Q: The target is the MarR family transcriptional regulator from Pseudoalteromonas, or possibly one domain of it.

Target sequence: MKLNLDTFLPYQLTNIATRVSNDFAQVYQGKYDLNIPQWRLLANLAQYGQSNAKDLCTQANMDKSTVSRALKELINKNLVCSKLNENDKRATLLVLSEKGQFLHSKIADEAINWEKQLLSGLSDNEYHVLNTVIEKLNNKLRV

Starting binder, a minibinder of 65 residues: SLERMKKLRRELEEVFNDYGVNEDQREFLIETWREVLADTGEPTKAFTIFKIPLEFYLADEEDAQ

Predicted structure:
Amino acid sequence: MKLNLDTFLPYQLTNIATRVSNDFAQVYQGKYDLNIPQWRLLANLAQYGQSNAKDLCTQANMDKSTVSRALKELINKNLVCSKLNENDKRATLLVLSEKGQFLHSKIADEAINWEKQLLSGLSDNEYHVLNTVIEKLNNKLRV
Amino acid sequence: SLERMKKLRRELEEVFNDYGVNEDQREFLIETWREVLADTGEPTKAFTIFKIPLEFYLADEEDAQ
């Protein structure tokens, strides 16, 4: 039996995830001068309201160096700022600025439209089956 | 100016005190802060940016215990 990478699930999933992420990035990257790590942090800060750098690593599934570089750039662009952490002075709280909230809302609207177009070739049943398969694989892997 | 740098250095000392930075860690962290300030050019942002790697560094020190 010969391994075929074209049908080997880890390679299929990695390839499609990369293509999806890169295609979505064309919606915002040139238009708003953001890269993929920066967008992921904006999206997670919008989702959670506030976070810290340690939690952002987990939330965005990115390593410490990638998060640090992206946060530096977002802070320099006035899209992310700090907030006083009354409960722990050793843990900086990070939030979207007003500019960051506005930018996120614009990209989020475009993300919804982009995803609708991506999925337009799928029937409702195919979309349901896709989600079911993802859930089953996640349960098998105990994620 | 010299007075501006003295003010920024006092502010850095306050950050070290708040985070519980000990004497052994200070020179490395001072150099890290200088690099962030030079790259960023705006002190308020520089301190926010500096605290990110500081928190990672201190967490790594605790995990190595």

The structures, and whether each change helps or hurts binding, are computational predictions that no experiment has checked.

Trial 1 takes the starting binder as the template, a word kept here for the best design so far. It combines three substitutions, D18P/Y19Q/I49M, the first two on the binder's helix 1 and the third on helix 3. How does it fare?

A: Predicted binding is far weaker, so the template is unchanged. In the template, the binder's Asp18 lies lightly against the target's Lys89 and Arg90. Tyr19 rests on Arg90 and hydrogen-bonds to Thr92, while Ile49 covers the target's Lys72 and Ile75. The model of the variant is too uncertain to show what replaces these contacts. Proline fits poorly inside a helix, so D18P may contribute, but the three changes can't be separated.

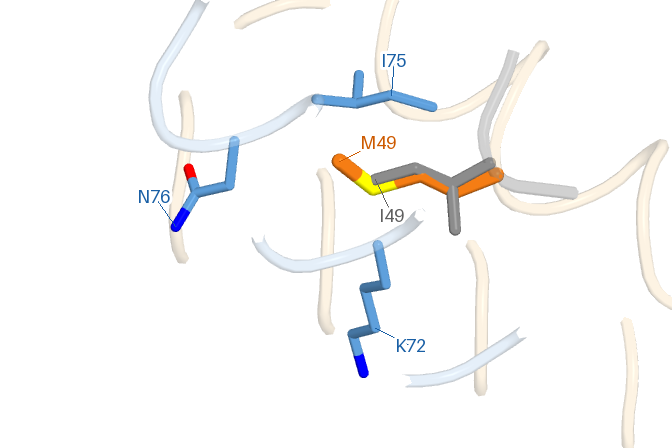
Close-up of I49M near the target's Lys72, Ile75 and Asn76, with the old side chain gray, the new one orange and the target's residues blue. In every panel, a dashed line is a polar contact in that particular model; only those that persist from model to model count as bonds in the text.

Q: Trial 2 is D39S/E55L/E62Y, one change on helix 2 and two on helix 3.

A: This triple scores far below the template, which stays in place. All three original residues are acids facing basic or polar parts of the target. Asp39 forms a salt bridge with Lys72, and Glu62 forms one with Arg90. Glu55 packs against Arg90, Ala91 and Thr92 and hydrogen-bonds to Thr92, both to its backbone and to the residue itself. The variant's predicted pose can't be trusted in detail. Losing three negative charges beside a basic surface is a plausible reason for the drop, though the trial doesn't show which loss matters most.

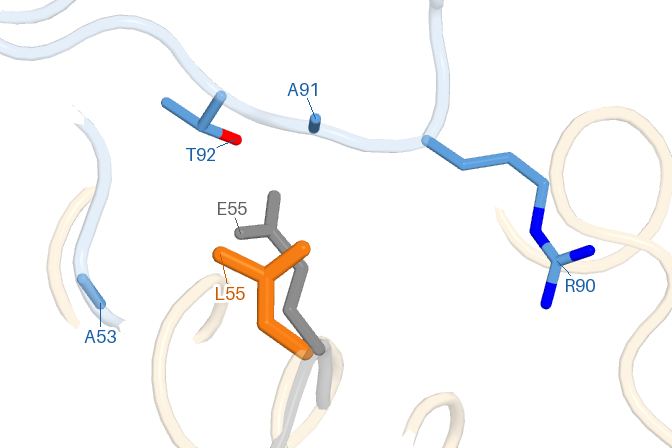
Close-up of E55L, with the variant laid onto the earlier design's pose, near the target's Ala53, Arg90, Ala91 and Thr92.

Q: Trial 3 changes a single residue on helix 1: Y19L.

A: Predicted binding is weaker, and the tyrosine stays. Leu19 still packs on the target's Arg90, but the hydrogen bond that Tyr19 made to Thr92 is gone. Leucine has neither a hydroxyl group nor an aromatic ring, so it probably replaces only part of what tyrosine offers here. Because this substitution stands alone, the loss can be assigned to position 19.

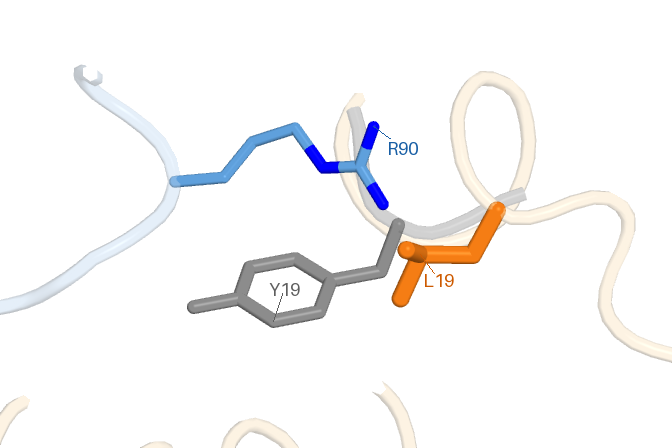
Close-up of Y19L beside the target's Arg90, with the old binder laid onto the new pose.

Q: Trial 4 is F56M, on helix 3.

A: It scores about level with the template, so it isn't carried forward. Phe56 packs against the target's Ala53, Lys54, Cys57 and Lys64. Met56 keeps Ala53, Cys57 and Lys64, gives up Lys54 and picks up Val67. Nearby, the binder's Ala59 now packs on Lys54, and Asp63 forms a salt bridge with it. Both side chains are large and hydrophobic, which may be why one can stand in for the other.

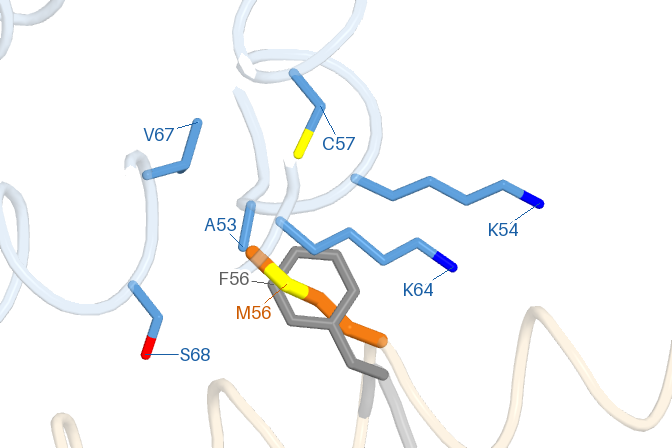
Close-up of F56M among the target's Ala53, Lys54, Cys57, Lys64, Val67 and Ser68.

Q: Trial 5 combines E23D on helix 2 with K45Q and K51E on helix 3.

A: Predicted binding is far weaker, and none of the three is kept. Glu23 has no steady contact with the target, and Lys51 only grazes Thr92. Lys45 does much more: it packs on Ile75 and Asn76, and hydrogen-bonds to the backbone of Asn76 and to Asn78. That makes K45Q a natural suspect, but no more than that, since the variant's pose is uncertain and the three changes arrive together.

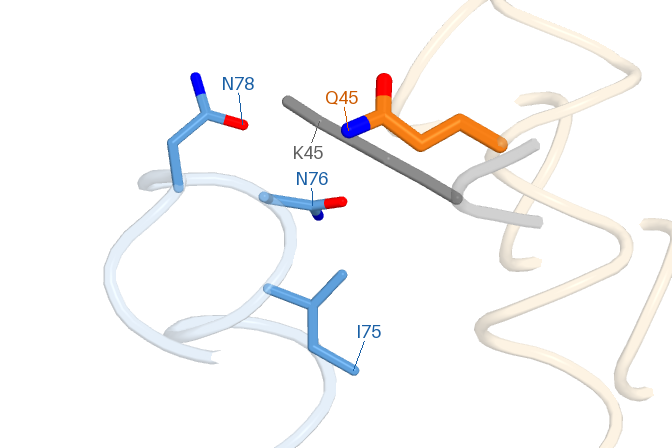
Close-up of K45Q near the target's Ile75, Asn76 and Asn78.

Q: Trial 6 is E42D/K51Q/E55D. The first lies in a loop, the others on helix 3.

A: The variant scores far below the template, which is retained. Position 42 touches nothing on the target before or after. Gln51 actually gains contact, packing on Thr92 and hydrogen-bonding to it. Asp55, however, loses everything Glu55 had at Arg90, Ala91 and Thr92, and hydrogen-bonds to the backbone of Ala53 instead. The binder's Glu62 also loses its salt bridge with Arg90, while Ala59 begins to pack on Lys54. Aspartate carries the same charge as glutamate on a shorter side chain, so reach may be the problem at position 55, although the other two changes share the result.

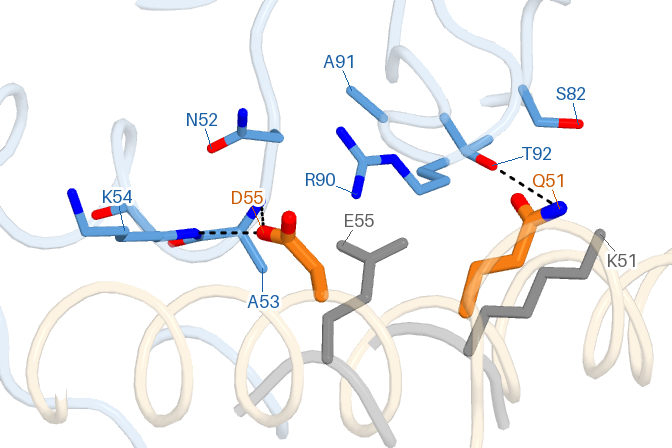
Close-up of E55D and K51Q near target residues including Ala53, Arg90, Ala91 and Thr92.

Q: Trial 7 tests E62S by itself, near the end of helix 3.

A: Predicted binding is about the same, and the template keeps Glu62. The salt bridge from Glu62 to the target's Arg90 disappears, and Ser62 makes no steady contact in its place. With so little change in the prediction, that salt bridge probably contributes little in this design.

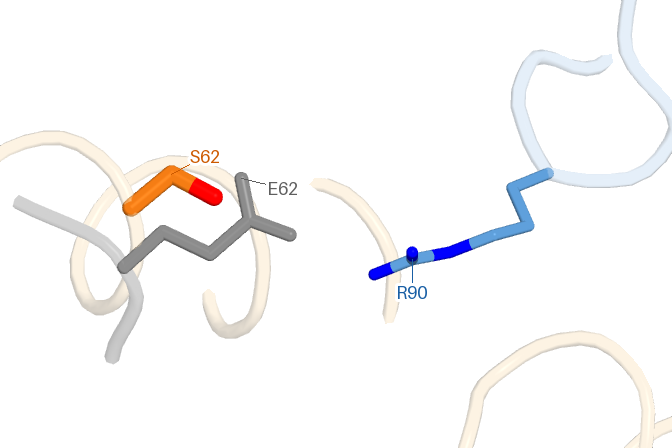
Close-up of E62S beside the target's Arg90.

Q: Trial 8 is T48Y/E55Q/L58V, all on helix 3.

A: Predicted binding drops far below the template's, and all three are discarded. Before the change, Thr48 hydrogen-bonds to the target's Ser82, Glu55 holds Arg90, Ala91 and Thr92, and Leu58 lies only lightly against Arg90. The variant has no reliable pose, so the contacts can't explain the fall or divide it among the three.

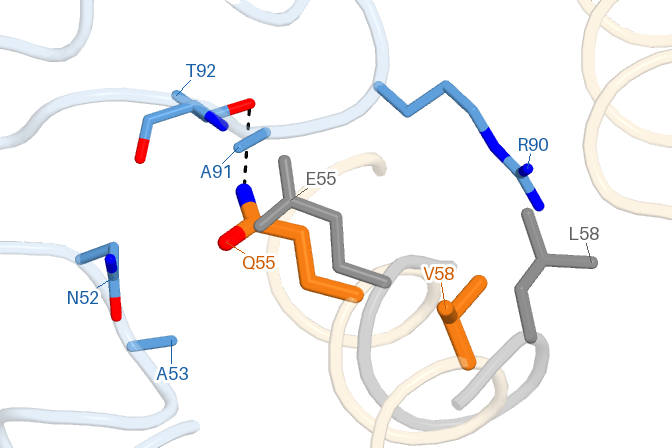
Close-up of E55Q and L58V near target residues including Ala53, Arg90, Ala91 and Thr92.

Q: Trial 9 is T40V, at the end of helix 2.

A: Predicted binding is stronger, and V40 joins the template for the trials that follow. The contacts don't say why: both threonine and valine make only a slight contact with the target's Asn76. The two side chains are similar in size, but valine is less polar. Whether that accounts for the gain is left open.

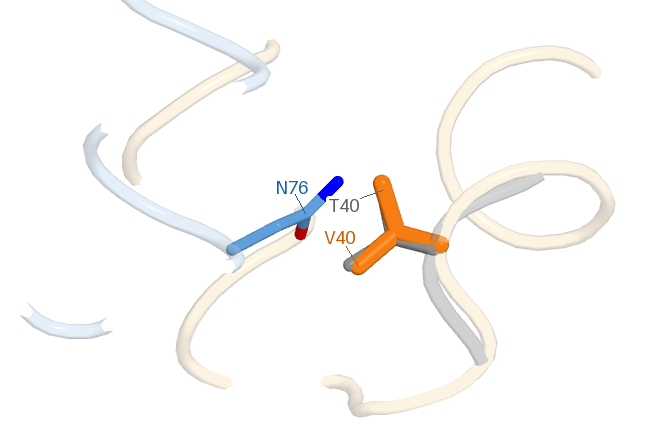
Close-up of T40V near the target's Asn76.

Q: Trial 10 builds on V40 with Y19R on helix 1 and I30T and W33F on helix 2.

A: It scores far below the new template, so Tyr19, Ile30 and Trp33 all remain. Arg19 still packs on the target's Arg90, hydrogen-bonds to that residue's backbone and keeps a hydrogen bond to Thr92. Tyr19's own backbone hydrogen bond to Arg90 is lost, as is the packing of the binder's Glu55 on Ala91. Positions 30 and 33 make no steady contact in either version. Arginine places a positive charge beside Arg90, which may be unfavorable, but the changes at 30 and 33 could be just as important.

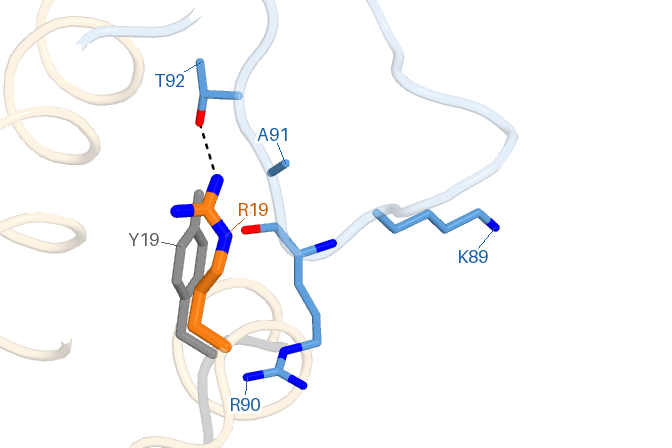
Close-up of Y19R near the target's Lys89, Arg90, Ala91 and Thr92.

Q: Trial 11 is I52T/P53K/A59D, three changes on helix 3.

A: Predicted binding is stronger, and all three are carried forward with V40. Ile52 packed on the target's Ser68 and Leu71; Thr52 packs on Ala53, Leu71 and Leu94. Position 53 goes from no steady contact to a light one with Ser68. Asp59, where alanine touched nothing steadily, packs on Lys54 and forms salt bridges with Lys54 and Lys64. The unchanged Phe56 now reaches Val67 and Ser68, and Thr48 packs on Ser82. A new acid between two lysines is a likely source of benefit, but this trial alone can't divide the credit.

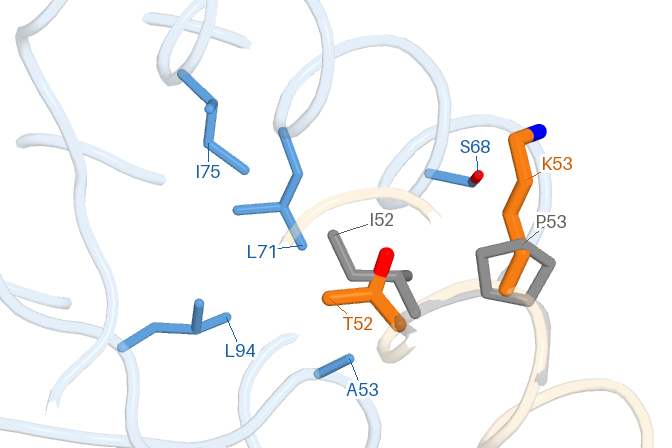
Close-up of I52T and P53K near the target's Ala53, Ser68, Leu71, Ile75 and Leu94.

Q: Trial 12 changes helix 2 with D39I alone.

A: The result is far below the template in predicted binding, and Asp39 stays. Its salt bridge with the target's Lys72 is lost, and Ile39 makes no steady contact. Isoleucine has no charge to offer Lys72, which probably explains much of the drop. No other change shares the blame here.

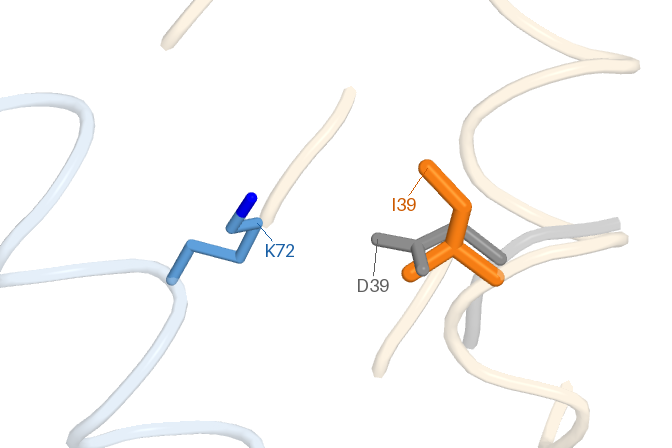
Close-up of D39I beside the target's Lys72.

Q: Trial 13 is P43G, at the start of helix 3.

A: Predicted binding is weaker, and the proline is kept. Neither residue has a steady contact with the target, so any effect must be indirect. Glycine is much more flexible than proline, and a less firmly held start to the helix is one possible reason.

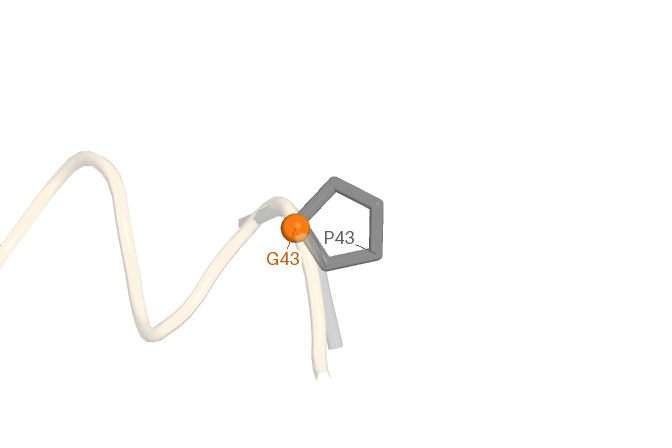
Close-up of P43G, with no target residue close enough to be drawn.

Q: Trial 14 is E11R, on helix 1.

A: This one scores level with the template, which keeps Glu11. Position 11 has no steady contact with the target in either form, even though its charge is reversed. The one recorded difference is elsewhere, where the binder's Glu55 now also packs on Thr92. A residue away from the interface would be expected to matter little.

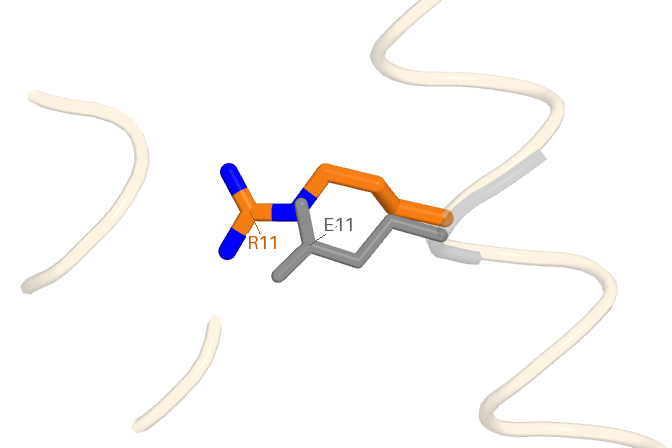
Close-up of E11R, with no target residue close enough to be drawn.

Q: Trial 15 returns one residue of helix 3 to its starting identity, K53P, and leaves Thr52 and Asp59 in place.

A: Predicted binding is far weaker, so Lys53 remains. Lysine and proline both touch the target's Ser68 only lightly, so the direct contact doesn't explain the result. Around them, Thr52 loses its packing on Leu94 and Phe56 loses Ser68, while Glu62 regains a salt bridge with Arg90. Proline tends to disturb a helix, which may be what shifts its neighbors. The trial shows that lysine is strongly favored over proline once Thr52 and Asp59 are present.

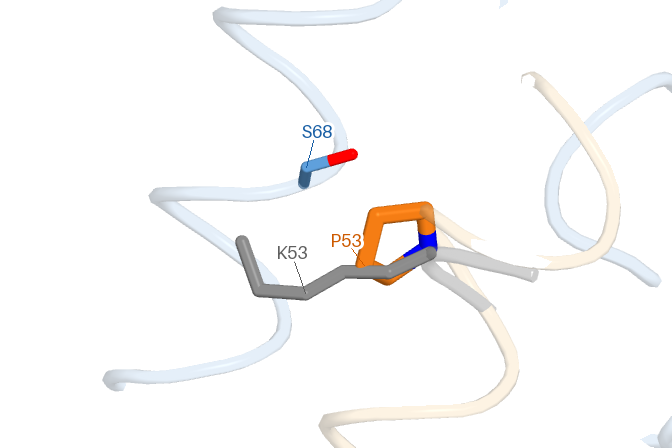
Close-up of K53P near the target's Ser68.

Q: Trial 16 is E55G, also on helix 3.

A: Predicted binding is weaker, and Glu55 is retained. In the current template it packs on the target's Ala91 and hydrogen-bonds to Thr92 and to that residue's backbone. Gly55 does none of this. Thr52 also loses Leu71, Phe56 loses Val67, and Asp59 no longer packs on Lys54. Glu62 forms a salt bridge with Arg90, evidently without making up the difference. Glycine has no side chain to reach Thr92, the simplest explanation for a loss that belongs to this position alone.

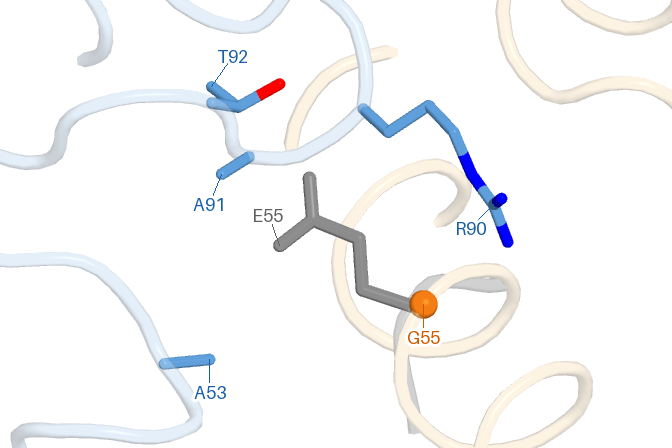
Close-up of E55G near the target's Ala53, Arg90, Ala91 and Thr92.

Q: Trial 17 is K45V, near the start of helix 3.

A: It scores below the template, and Lys45 stays. Val45 still packs on the target's Ile75 but loses Asn76, along with the hydrogen bonds to the Asn76 backbone and to Asn78. Thr48 stops packing on Ser82, while the backbone of the binder's Asp18 gains a hydrogen bond to Arg90. Valine can cover the hydrophobic isoleucine but can't hydrogen-bond through its side chain, which probably costs it here.

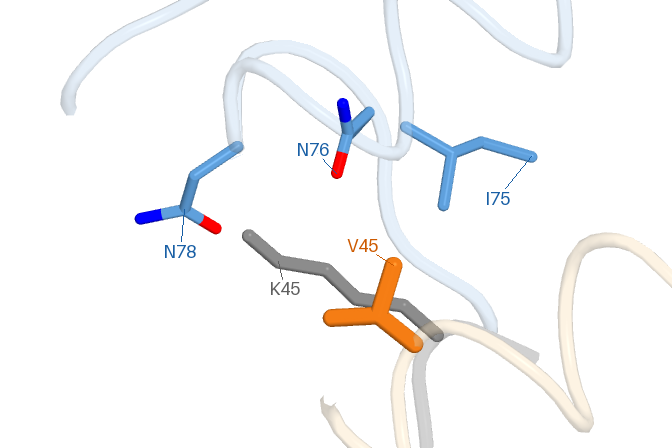
Close-up of K45V near the target's Ile75, Asn76 and Asn78.

Q: Trial 18 is Y19E/L58F/D59E, the first on helix 1 and the others on helix 3.

A: Predicted binding is far weaker, and none of the three is adopted. Glu19 forms a salt bridge with the target's Arg90 but gives up tyrosine's packing there and its hydrogen bond to Thr92. Position 58 has no steady contact either way. Glu59 still packs on Lys54 and pairs with Lys64, yet loses the salt bridge to Lys54. Asp18 also leaves Lys89, and Glu55 loses Ala91 and one of its hydrogen bonds to Thr92. The new charge at 19 apparently doesn't compensate for these losses, but their separate costs are unknown.

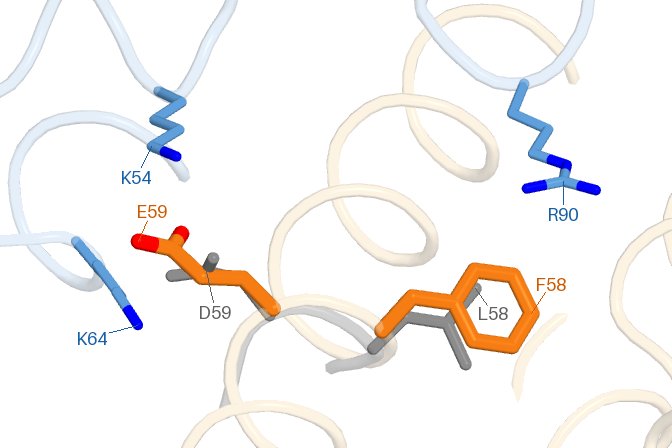
Close-up of D59E and L58F near the target's Lys54, Lys64 and Arg90.

Q: Trial 19 is E27A, on helix 2.

A: Predicted binding is about the same, and the template keeps Glu27. Neither glutamate nor alanine has a steady contact with the target, which fits the lack of effect.

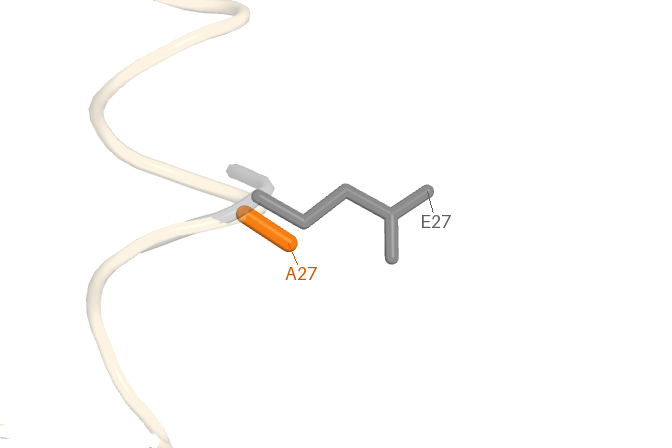
Close-up of E27A, with no target residue close enough to be drawn.

Q: Which design is the overall best, and how does it compare with the start?

A: It is the template formed in trial 11, which carries T40V/I52T/P53K/A59D. Its predicted binding is far stronger than the starting binder's, and its modelled interface is confident.

Final binder: SLERMKKLRRELEEVFNDYGVNEDQREFLIETWREVLADVGEPTKAFTIFKTKLEFYLDDEEDAQ

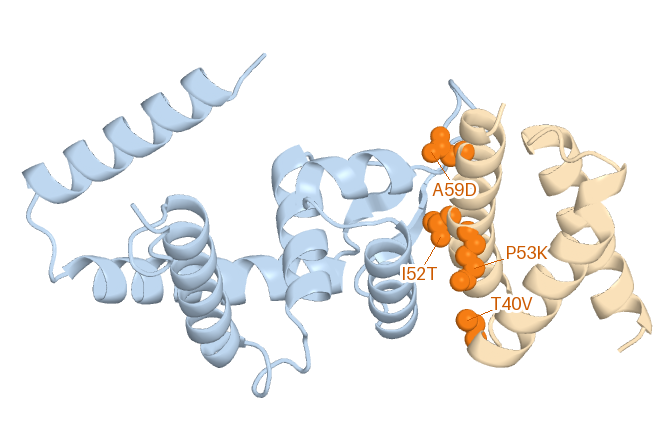
The whole final complex, with the target pale blue, the binder pale orange and the side chains that differ from the start shown as orange spheres.

Q: What does this target want from a binder?

A: The predictions favor acids facing its lysines. Asp39 pairs with Lys72, and replacing it alone with isoleucine is very costly. Asp59 and Asp60 meet Lys54 and Lys64, but Asp59 arrived with other changes, and position 60 was never varied.

Around Arg90 and Thr92, they favor a tyrosine at 19 and a glutamate at 55. Leucine at 19 and glycine at 55 each weaken predicted binding on their own. The other replacements at these positions also did badly, but always in company. Lys45 suits Ile75, Asn76 and Asn78 because it combines packing with hydrogen bonds, while valine keeps only part of the packing.

Position 56 needs a large hydrophobic side chain, and phenylalanine and methionine serve about equally in the starting design. Thr48, Ile49 and Thr52 also line the interface, but their individual value is unresolved. Valine is favored over threonine at 40, for reasons the contacts don't show.

What to avoid is removing the charge at 39, shortening 55 to glycine, or putting proline back at 53 in the final design. Contact alone is an incomplete guide: Glu62's salt bridge could be lost at little predicted cost, whereas Pro43, which doesn't touch the target, is still favored over glycine. Positions 11 and 27, also away from the target, tolerated the single changes tried there.